# Substitutions in an antibody Fv against a bacterial ribonuclease H-like protein

The target is a 14.7 kDa ribonuclease H-like protein from bacteria. Its site combines strands, helices and the loops that join them.

Target sequence: MTLTIHIDGAARGNPGPAAFAAVFLQDGQLLLEEKQFVGKTTNNVAEYLALLHALRRAAQMGARRLHIFSDSELLVRQMTGVYQVRDPKLRQLYEQAQELVRQFEEVRLTHVPRKQNRQADKLCNQALDEAERLGLTDHHPS

Starting heavy and light variable domains: VH: EVQLVESGGGLVQPGGSLRLSCAASGFIFSSYDMVWVRQAPGKGLEWVAFIWYDGSKKYYADTMKGRFTISRDNSKNTLYLQMNSLRAEDTAVYYCTRFHFVQPEKQVWGQGTLVTVSS VL: DIQMTQSPSSLSASVGDRVTITCSASSSIASVYWYQQKPGKSPKPWIYRTNNLHSGVPSRFSGSGSGTDFTLTISSLQPEDFATYYCQHISETSFTFGQGTKVEIK

Computed backbone of the complex, before any changes:
């Protein structure tokens, strides 16, 4: 089983309320769309949480080969060994992602411009909007 | 049983041309980027060219630009190196290697093919 | 283009010695790759991304470094370790090797 996955992570503030999304396709057909609010964190942490989620879900779906698309140049360059991972928080997430990658026969990551990642971006914004309406982004009940 | 087998080496006169092939087996060829590396007798390793898994991007060491062309045919599981305007300093064993940026532990090398450029 | 310079070009050592080979990049890079090559054989991938041993590589080998300076260390040299070692920088656009370090019997 081979999956194509588009991921996105976003924060409103850096740090701020954050969410991730993942869109799963097989042979061009949509299989699954997921989004999740993750509390307060940075953009880069949200991008890694998106990757971790995508890898875990893909394993659960029985996929052996993945092509993952991200609009985060930092994430793709770190996972491909082109950039160092110096931040201790990101390094922990990076190491978790690398361990998950070993469970697959093949994992490819490709950087794409945001306009080629619109559905994942839209899902992230939906998750953030929902969290705000539910009072999860620092709202105090009176 | 992952294998890479280079062929097409031999003796050629300066100014001549030669096409090297690298036959891949035991893995999904279209999942890997491919690299040509050469080694002149008694010398070190020298990168020659690099091609993406889908053939969409190609890169060359500066000393090879304009004379060598890397290509691949994913339907035949074969990597190619077209070498033109050959010079004596191109005499070397030419290796193909498979590479994957996310999973570099899966790197594999062929056994090489000798190209001799001599009058 | 990044240039990779290995030091020393060659060294002589005895079985049991601690051996250190250095690799210097002309500008800051994220990581290096190391290869072992014996005469008449293809290079063998040895260490990837600075400090990760390829499968089958003995634990007496280690890699370290950052920025421009990287090392391969053999904690206790064994007879099978006499070989030439190459470092390499890999980027999206180039696969540049150092000139090699030959480790010989003293």
């Amino acid at each position: 089983m081979t999956l194509t996955i588009h991921i996105d992570g976003a924060a409103r503030g850096n740090p701020g309320p954050a969410a991730f999304a993942a869109v799963f396709l097989q042979d061009g057909q949509l299989l699954l769309e997921e989004k999740q609010f993750v509390g307060k964190t940075t953009n880069n942490v949200a991008e890694y949480l998106a990757l971790l989620h995508a890898l875990r879900r893909a394993a659960q779906m029985g996929a052996r080969r993945l092509h993952i698309f991200s609009d985060s140049e930092l994430l793709v360059r770190q996972m491909t060994g082109v950039y160092q991972v110096r931040d201790p928080k990101l390094r922990q997430l990076y190491e978790q992602a690398q361990e998950l990658v070993r469970q697959f026969e093949e994992v490819r990551l490709t950087h794409v411009p945001r306009k080629q990642n619109r559905q994942a971006d839209k899902l992230c914004n939906q998750a953030l909007d929902e969290a705000e309406r539910l009072g999860l982004t620092d709202h105090h009940p009176s | 049983e992952v294998q890479l087998v280079e062929s097409g080496g031999g003796l050629v006169q300066p100014g001549g041309s030669l096409r090297l092939s690298c036959a891949a087996s035991g893995f999904i060829f279209s999942s890997y980027d491919m690299v040509w590396v050469r080694q002149a007798p008694g010398k070190g390793l020298e990168w020659v060219a690099f091609i993406w898994y889908d053939g969409s991007k190609k890169y060359y060491a500066d000393t090879m630009k304009g004379r060598f062309t890397i290509s691949r045919d994913n339907s035949k599981n074969t990597l190619y190196l077209q070498m033109n305007s050959l010079r004596a300093e191109d005499t070397a064993v030419y290796y193909c290697t498979r590479f994957h940026f996310v999973q570099p532990e899966k790197q594999v090398w062929g056994q090489g093919t000798l190209v001799t450029v001599s009058s | 283009d990044i240039q990779m310079t290995q030091s020393p070009s060659s060294l002589s050592a005895s079985v049991g010695d601690r051996v250190t080979i250095t690799c210097s990049a002309s500008s800051s890079i994220a990581s290096v790759y190391w290869y072992q090559q014996k005469p008449g054989k293809s290079p063998k991938p040895w260490i990837y991304r600075t400090n990760n041993l390829h499968s089958g590589v003995p634990s007496r080998f280690s890699g370290s470094g950052s920025g421009t300076d990287f090392t391969l260390t053999i904690s206790s040299l064994q007879p099978e370790d006499f070989a030439t070692y190459y470092c390499q920088h890999i980027s999206e656009t180039s696969f540049t090797f150092g000139q090699g370090t030959k480790v010989e019997i003293k």

Residues are numbered sequentially along each chain, not by an antibody scheme. The heavy chain faces the target's charged strand residues R65, E106 and R108, along with the hydrophobic V101, V107 and L109. The light chain meets the target between R77 and Q84, and at Y94 and Q98. All structures and binding outcomes here are computed predictions, not measurements.

## Design 1: light S31N

Light S31, in CDR-L1, only grazes target G81. With S31N, predicted affinity increases relative to the starting design.

Asparagine forms a hydrogen bond to the G81 backbone, probably because its longer side chain spans a gap that serine cannot. The substitution is carried forward.

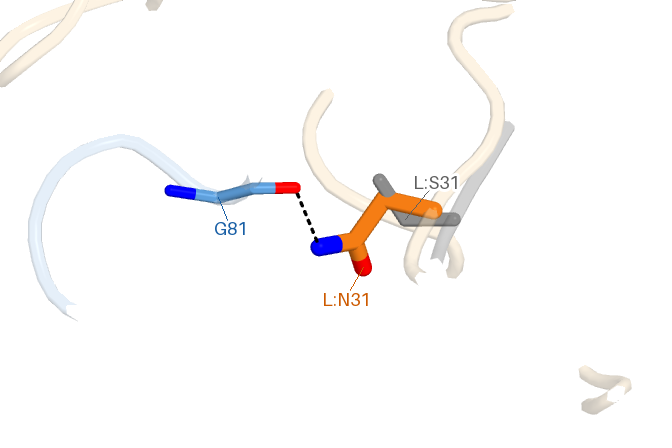
Light S31N beside target G81, with the old side chain gray, the new one orange and the target blue. The close-ups each come from a single predicted structure, whose polar contacts are dashed; the text counts only contacts that most of the models share.

## Design 2: light A30T

Light A30 rests against the target loop at V82, Y83 and Q84. Once A30T is introduced, the antibody is predicted to bind far more loosely than the best design so far.

The complex cannot be modelled reliably, so the new contacts are unknown. Branched threonine may be too bulky for this close approach. Alanine stays.

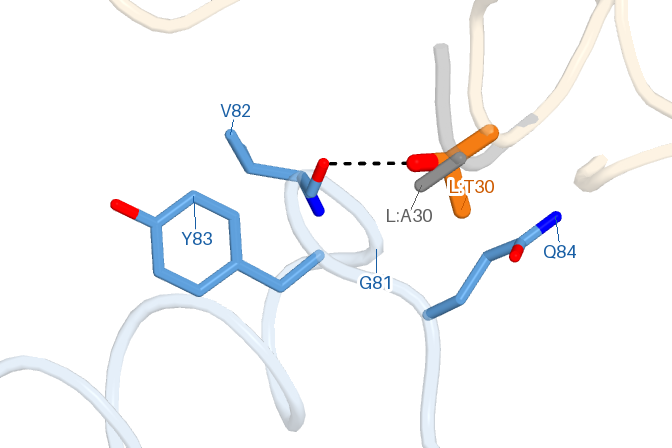
Light A30T with target G81, V82, Y83 and Q84.

## Design 3: heavy F101K

Heavy F101, in CDR-H3, lies against target T80. Swapping in F101K is expected to make a much weaker binder.

No dependable structure emerges. Lysine plausibly gives up aromatic packing while bringing a charge into a partly buried position. Phenylalanine is retained.

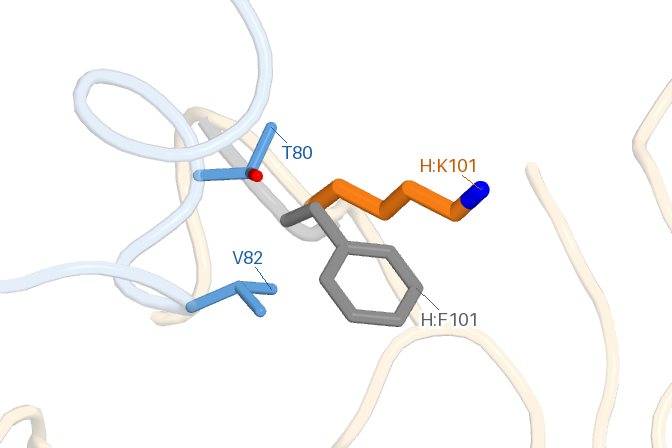
Heavy F101K with target T80 and V82.

## Design 4: heavy S31G/E105W

Heavy S31, in CDR-H1, hydrogen-bonds to target R65 and E106 and, through its backbone, to R108. Heavy E105, in CDR-H3, has no lasting target contact. By the model's reckoning, S31G/E105W is a stronger binder than the best design so far.

Glycine keeps only the backbone bond, while tryptophan settles against target V101 and R102. Heavy Q103 gains a hydrogen bond to the target V101 backbone and light Y48 gains one to target R102, although light I29 loses its backbone bond to target Q84. New packing on the helix is a plausible cause, but neither substitution is tested alone. Both are carried forward.

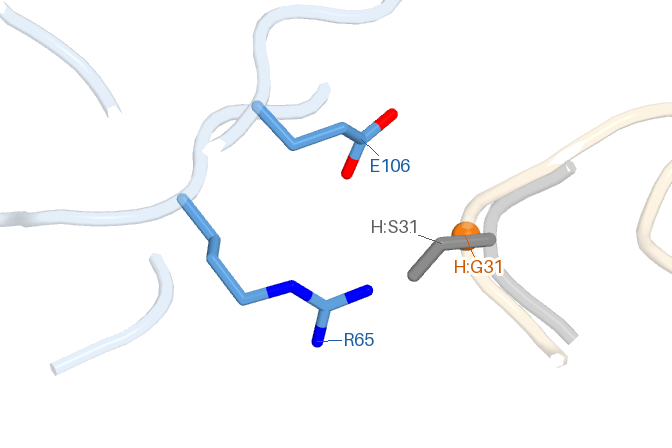
Heavy S31G with target R65 and E106.

## Design 5: heavy I28T

Heavy I28, in CDR-H1, leans on target R65. With I28T, predicted affinity roughly matches the best design so far.

Threonine keeps the contact and adds a hydrogen bond to R65, which may merely replace bonds to water. Isoleucine stays.

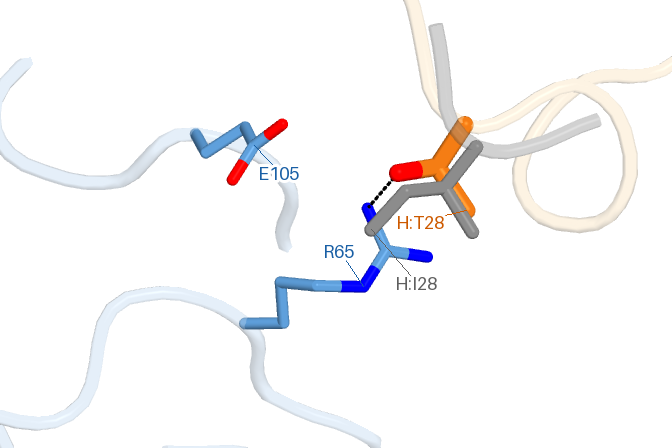
Heavy I28T with target R65 and E105.

## Design 6: heavy Y53W

Heavy Y53, in CDR-H2, packs against target H67 and R108. Once Y53W is introduced, the antibody is predicted to bind about as before.

Tryptophan contacts R108 but not H67, suggesting that either aromatic ring serves beside the arginine. Tyrosine is kept.

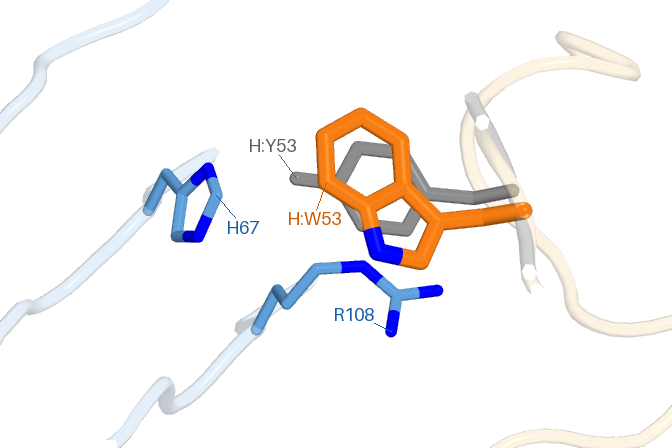
Heavy Y53W with target H67 and R108.

## Design 7: heavy H100N

Heavy H100, in CDR-H3, touches and hydrogen-bonds to target E106 and also bonds to the V107 backbone. Swapping in H100N is expected to make a stronger binder.

Asparagine gives up E106 but keeps the backbone bond, and heavy V102 and Q103 gain packing against target V107. The smaller side chain may let the loop sit closer to the strand. H100N is carried forward.

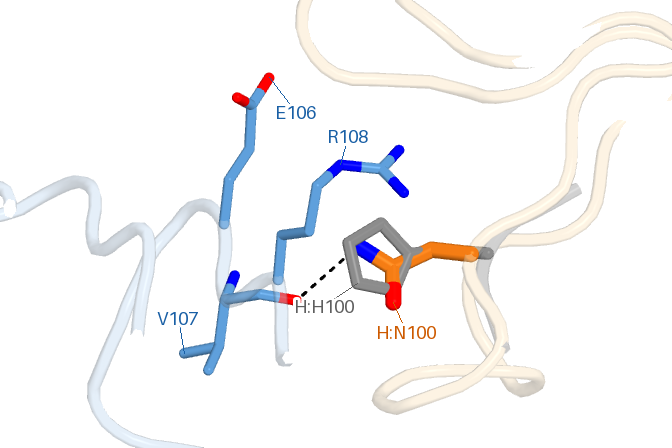
Heavy H100N with target E106, V107 and R108.

## Design 8: light N31S

Light N31 hydrogen-bonds to the backbone of target G81, and N31S restores the original serine. By the model's reckoning, this variant is a weaker binder than the best design so far.

Serine again scarcely reaches G81, supporting the inference that the hydrogen bond matters. Asparagine stays.

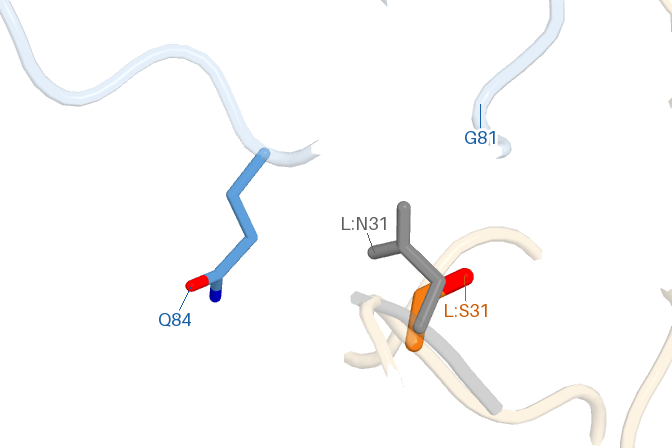
Light N31S with target G81 and Q84.

## Design 9: heavy I28L

I28L shifts the branch point of the side chain that touches target R65. Predicted affinity is about level with the best design so far.

Leucine makes the same contact, so exact shape seems unimportant here. Isoleucine is retained.

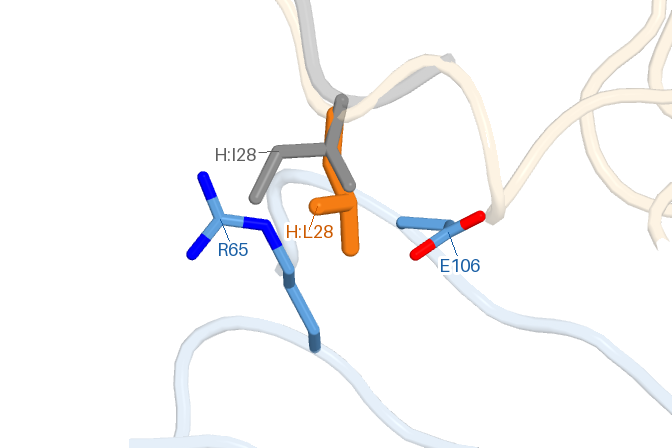
Heavy I28L with target R65 and E106.

## Design 10: heavy I28V

I28V shortens the same side chain beside target R65. With valine in place, the antibody is predicted to bind much as before.

Valine still reaches R65, so the extra carbon of isoleucine appears dispensable. The substitution is not carried forward.

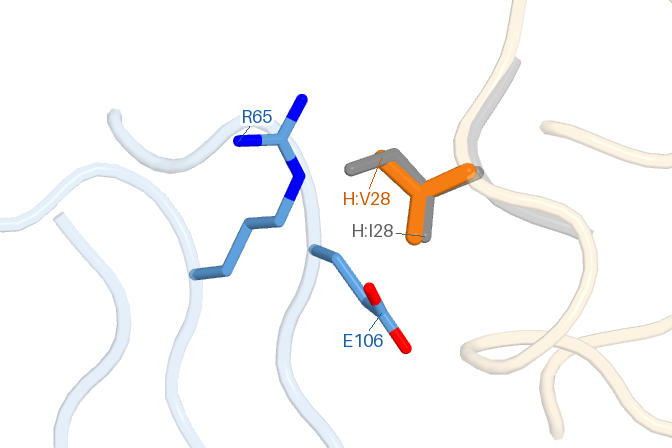
Heavy I28V with target R65 and E106.

## Design 11: heavy Y32S

Heavy Y32, in CDR-H1, lies against target E106. Swapping in Y32S is expected to leave an about equally good binder.

Serine only brushes E106, which suggests that the ring's packing contributes little. Tyrosine stays.

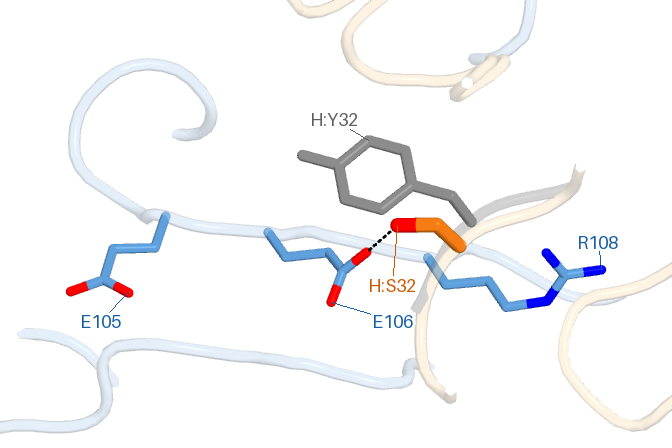
Heavy Y32S with target E105, E106 and R108.

## Design 12: light E92Q

Light E92, in CDR-L3, packs against target R77 and forms a salt bridge with it. By the model's reckoning, E92Q is a weaker binder than the best design so far.

Glutamine makes only glancing contact with target V76, R77, T80 and V82. Since it is nearly the size of glutamate, the lost charge is the likely cause. Glutamate is kept.

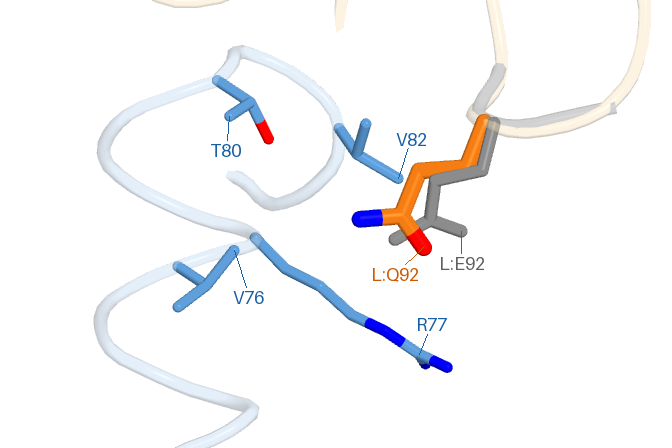
Light E92Q with target V76, R77, T80 and V82.

## Design 13: heavy Y53K/Q103K

Heavy Y53 rests on target H67 and R108. Heavy Q103, in CDR-H3, hydrogen-bonds to the target backbone at V101, F104 and V107 and packs against V101, E106 and V107. With Y53K/Q103K, predicted affinity falls far below the best design so far.

Heavy K53 still touches target R108, putting like charges together. Heavy K103 keeps its V101 and F104 contacts but loses E106 and V107. Hydrogen bonds from heavy G31 to target R108 and from heavy K106 to the target E105 backbone also vanish. Repulsion and a poorer fit along the strand may both contribute, but their effects cannot be separated. Neither substitution is kept.

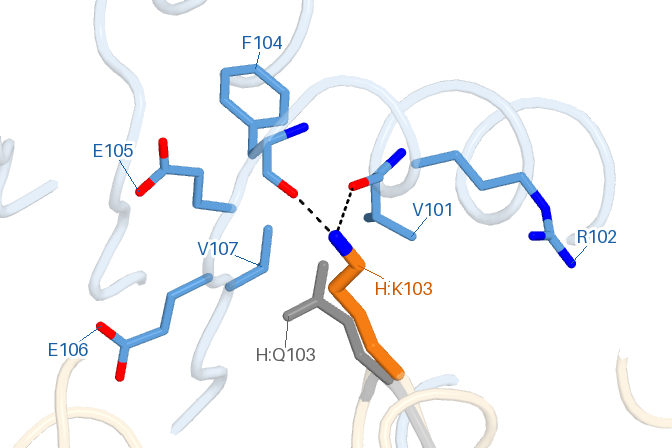
Heavy Q103K with target V101, F104, E106 and V107.

## Design 14: heavy G31H/light R49L

Heavy G31 bonds to target R108 through its backbone. Light R49, in CDR-L2, touches target G81 and hydrogen-bonds to Y94, Q98 and the M79 backbone. Once G31H/R49L is introduced, the antibody is predicted to bind more loosely.

Histidine packs against target E106 and R108, and both it and heavy Y32 hydrogen-bond to E106. However, the backbone bond to R108 disappears, as does the salt bridge from heavy D33 to R108. Leucine loses the hydrogen bonds of light R49 and hardly reaches G81. Either substitution could be responsible, and neither is carried forward.

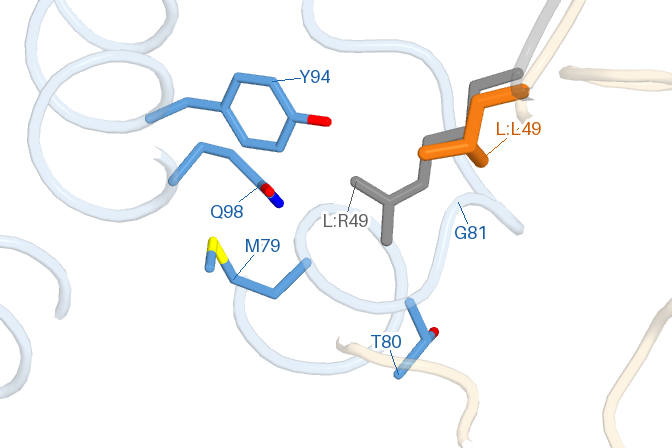
Light R49L with target M79, G81, Y94 and Q98.

## Design 15: heavy Y53W/light Y48F

Heavy Y53 contacts target H67 and R108, while light Y48, a framework residue, hydrogen-bonds to target R102. Swapping in Y53W/Y48F is expected to leave a comparable binder.

Here tryptophan touches both H67 and R108. Phenylalanine, lacking the hydroxyl, only skims R102. Since Y53W alone also changes little, the bond to R102 seems minor. Both tyrosines stay.

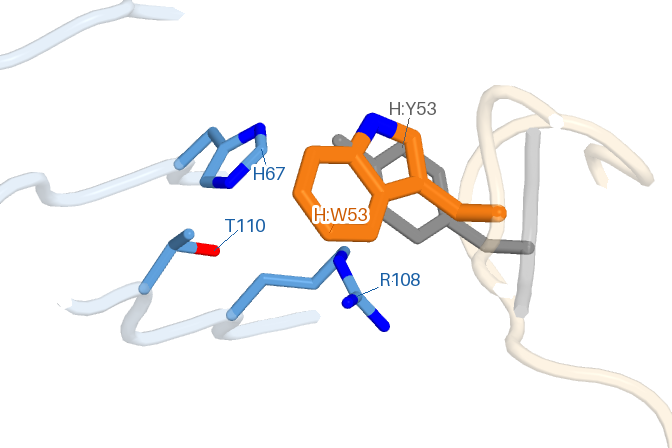
Heavy Y53W with target H67, R108 and T110.

## Design 16: heavy Y32R

Y32R replaces the ring beside target E106 with a positive side chain. By the model's reckoning, the variant is about as good a binder as the best design so far.

Arginine packs against target E106, forms a salt bridge with it and bonds to the E105 backbone. Meanwhile, heavy G31 loses its bond to target R108, and heavy Q103 its packing against target V101. Gains and losses may cancel, and tyrosine is retained.

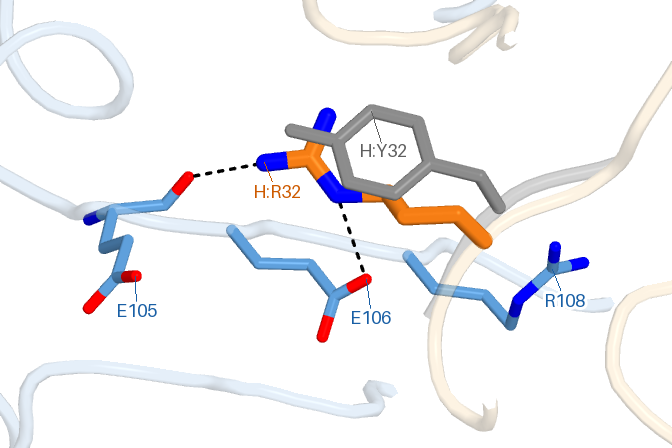
Heavy Y32R with target E105, E106 and R108.

## Design 17: light R49Y

Light R49 touches target G81 and bonds to Y94, Q98 and the M79 backbone. With R49Y, predicted affinity roughly matches the best design so far.

Tyrosine keeps the M79 bond and lies against T80 and G81. The bonds to Y94 and Q98 disappear, and heavy V102 loses its packing against target L109. The retained backbone bond and broader local packing may compensate. Arginine stays.

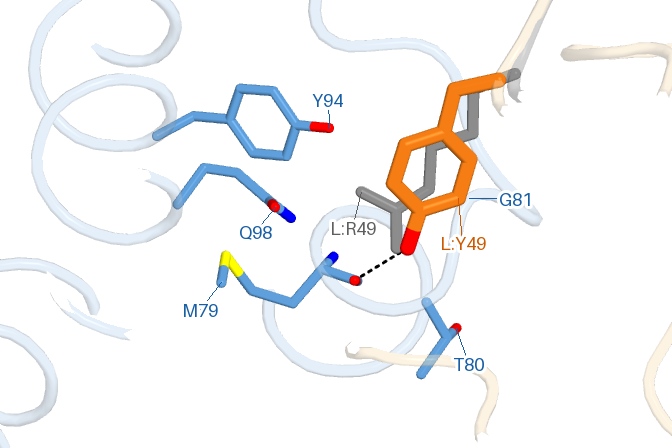
Light R49Y with target M79, T80, G81, Y94 and Q98.

## Heavy S31G/H100N/E105W with light S31N

The best design overall is design 7, which is predicted to bind far more strongly than the starting antibody, with a confidently modelled interface.

Final sequence: VH: EVQLVESGGGLVQPGGSLRLSCAASGFIFSGYDMVWVRQAPGKGLEWVAFIWYDGSKKYYADTMKGRFTISRDNSKNTLYLQMNSLRAEDTAVYYCTRFNFVQPWKQVWGQGTLVTVSS VL: DIQMTQSPSSLSASVGDRVTITCSASSSIANVYWYQQKPGKSPKPWIYRTNNLHSGVPSRFSGSGSGTDFTLTISSLQPEDFATYYCQHISETSFTFGQGTKVEIK

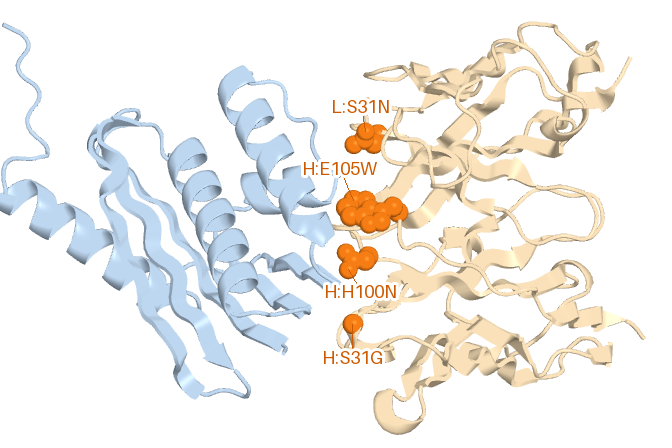
The whole final complex, with the target pale blue, the antibody pale orange and the side chains that differ from the start as orange spheres.

The predictions favor a CDR-H3 that combines hydrogen bonds to the target backbone with hydrophobic packing. The neutral amides of heavy N100 and Q103 supply bonds around target V107. Heavy F101 covers target T80, heavy V102 meets target V101, V107 and L109, and heavy W105, favored together with glycine at heavy 31, lies on target V101 and R102. Target R108 is partnered by acidic heavy D33 and an aromatic ring at heavy 53.

On the light chain, the predictions favor a small alanine at 30, asparagine at 31 to reach target G81, and a negative charge at 92 opposite target R77. Light 49 accepts arginine or tyrosine, both of which bond to the target M79 backbone. Heavy 28, heavy 32 and light 48 tolerate the substitutions tried, without predicted gain.

The predictions argue against threonine at light 30, serine at light 31, neutralizing light 92 and lysine at heavy 101. They also disfavor the pairs heavy Y53K/Q103K and heavy G31H/light R49L, whose individual effects remain unresolved.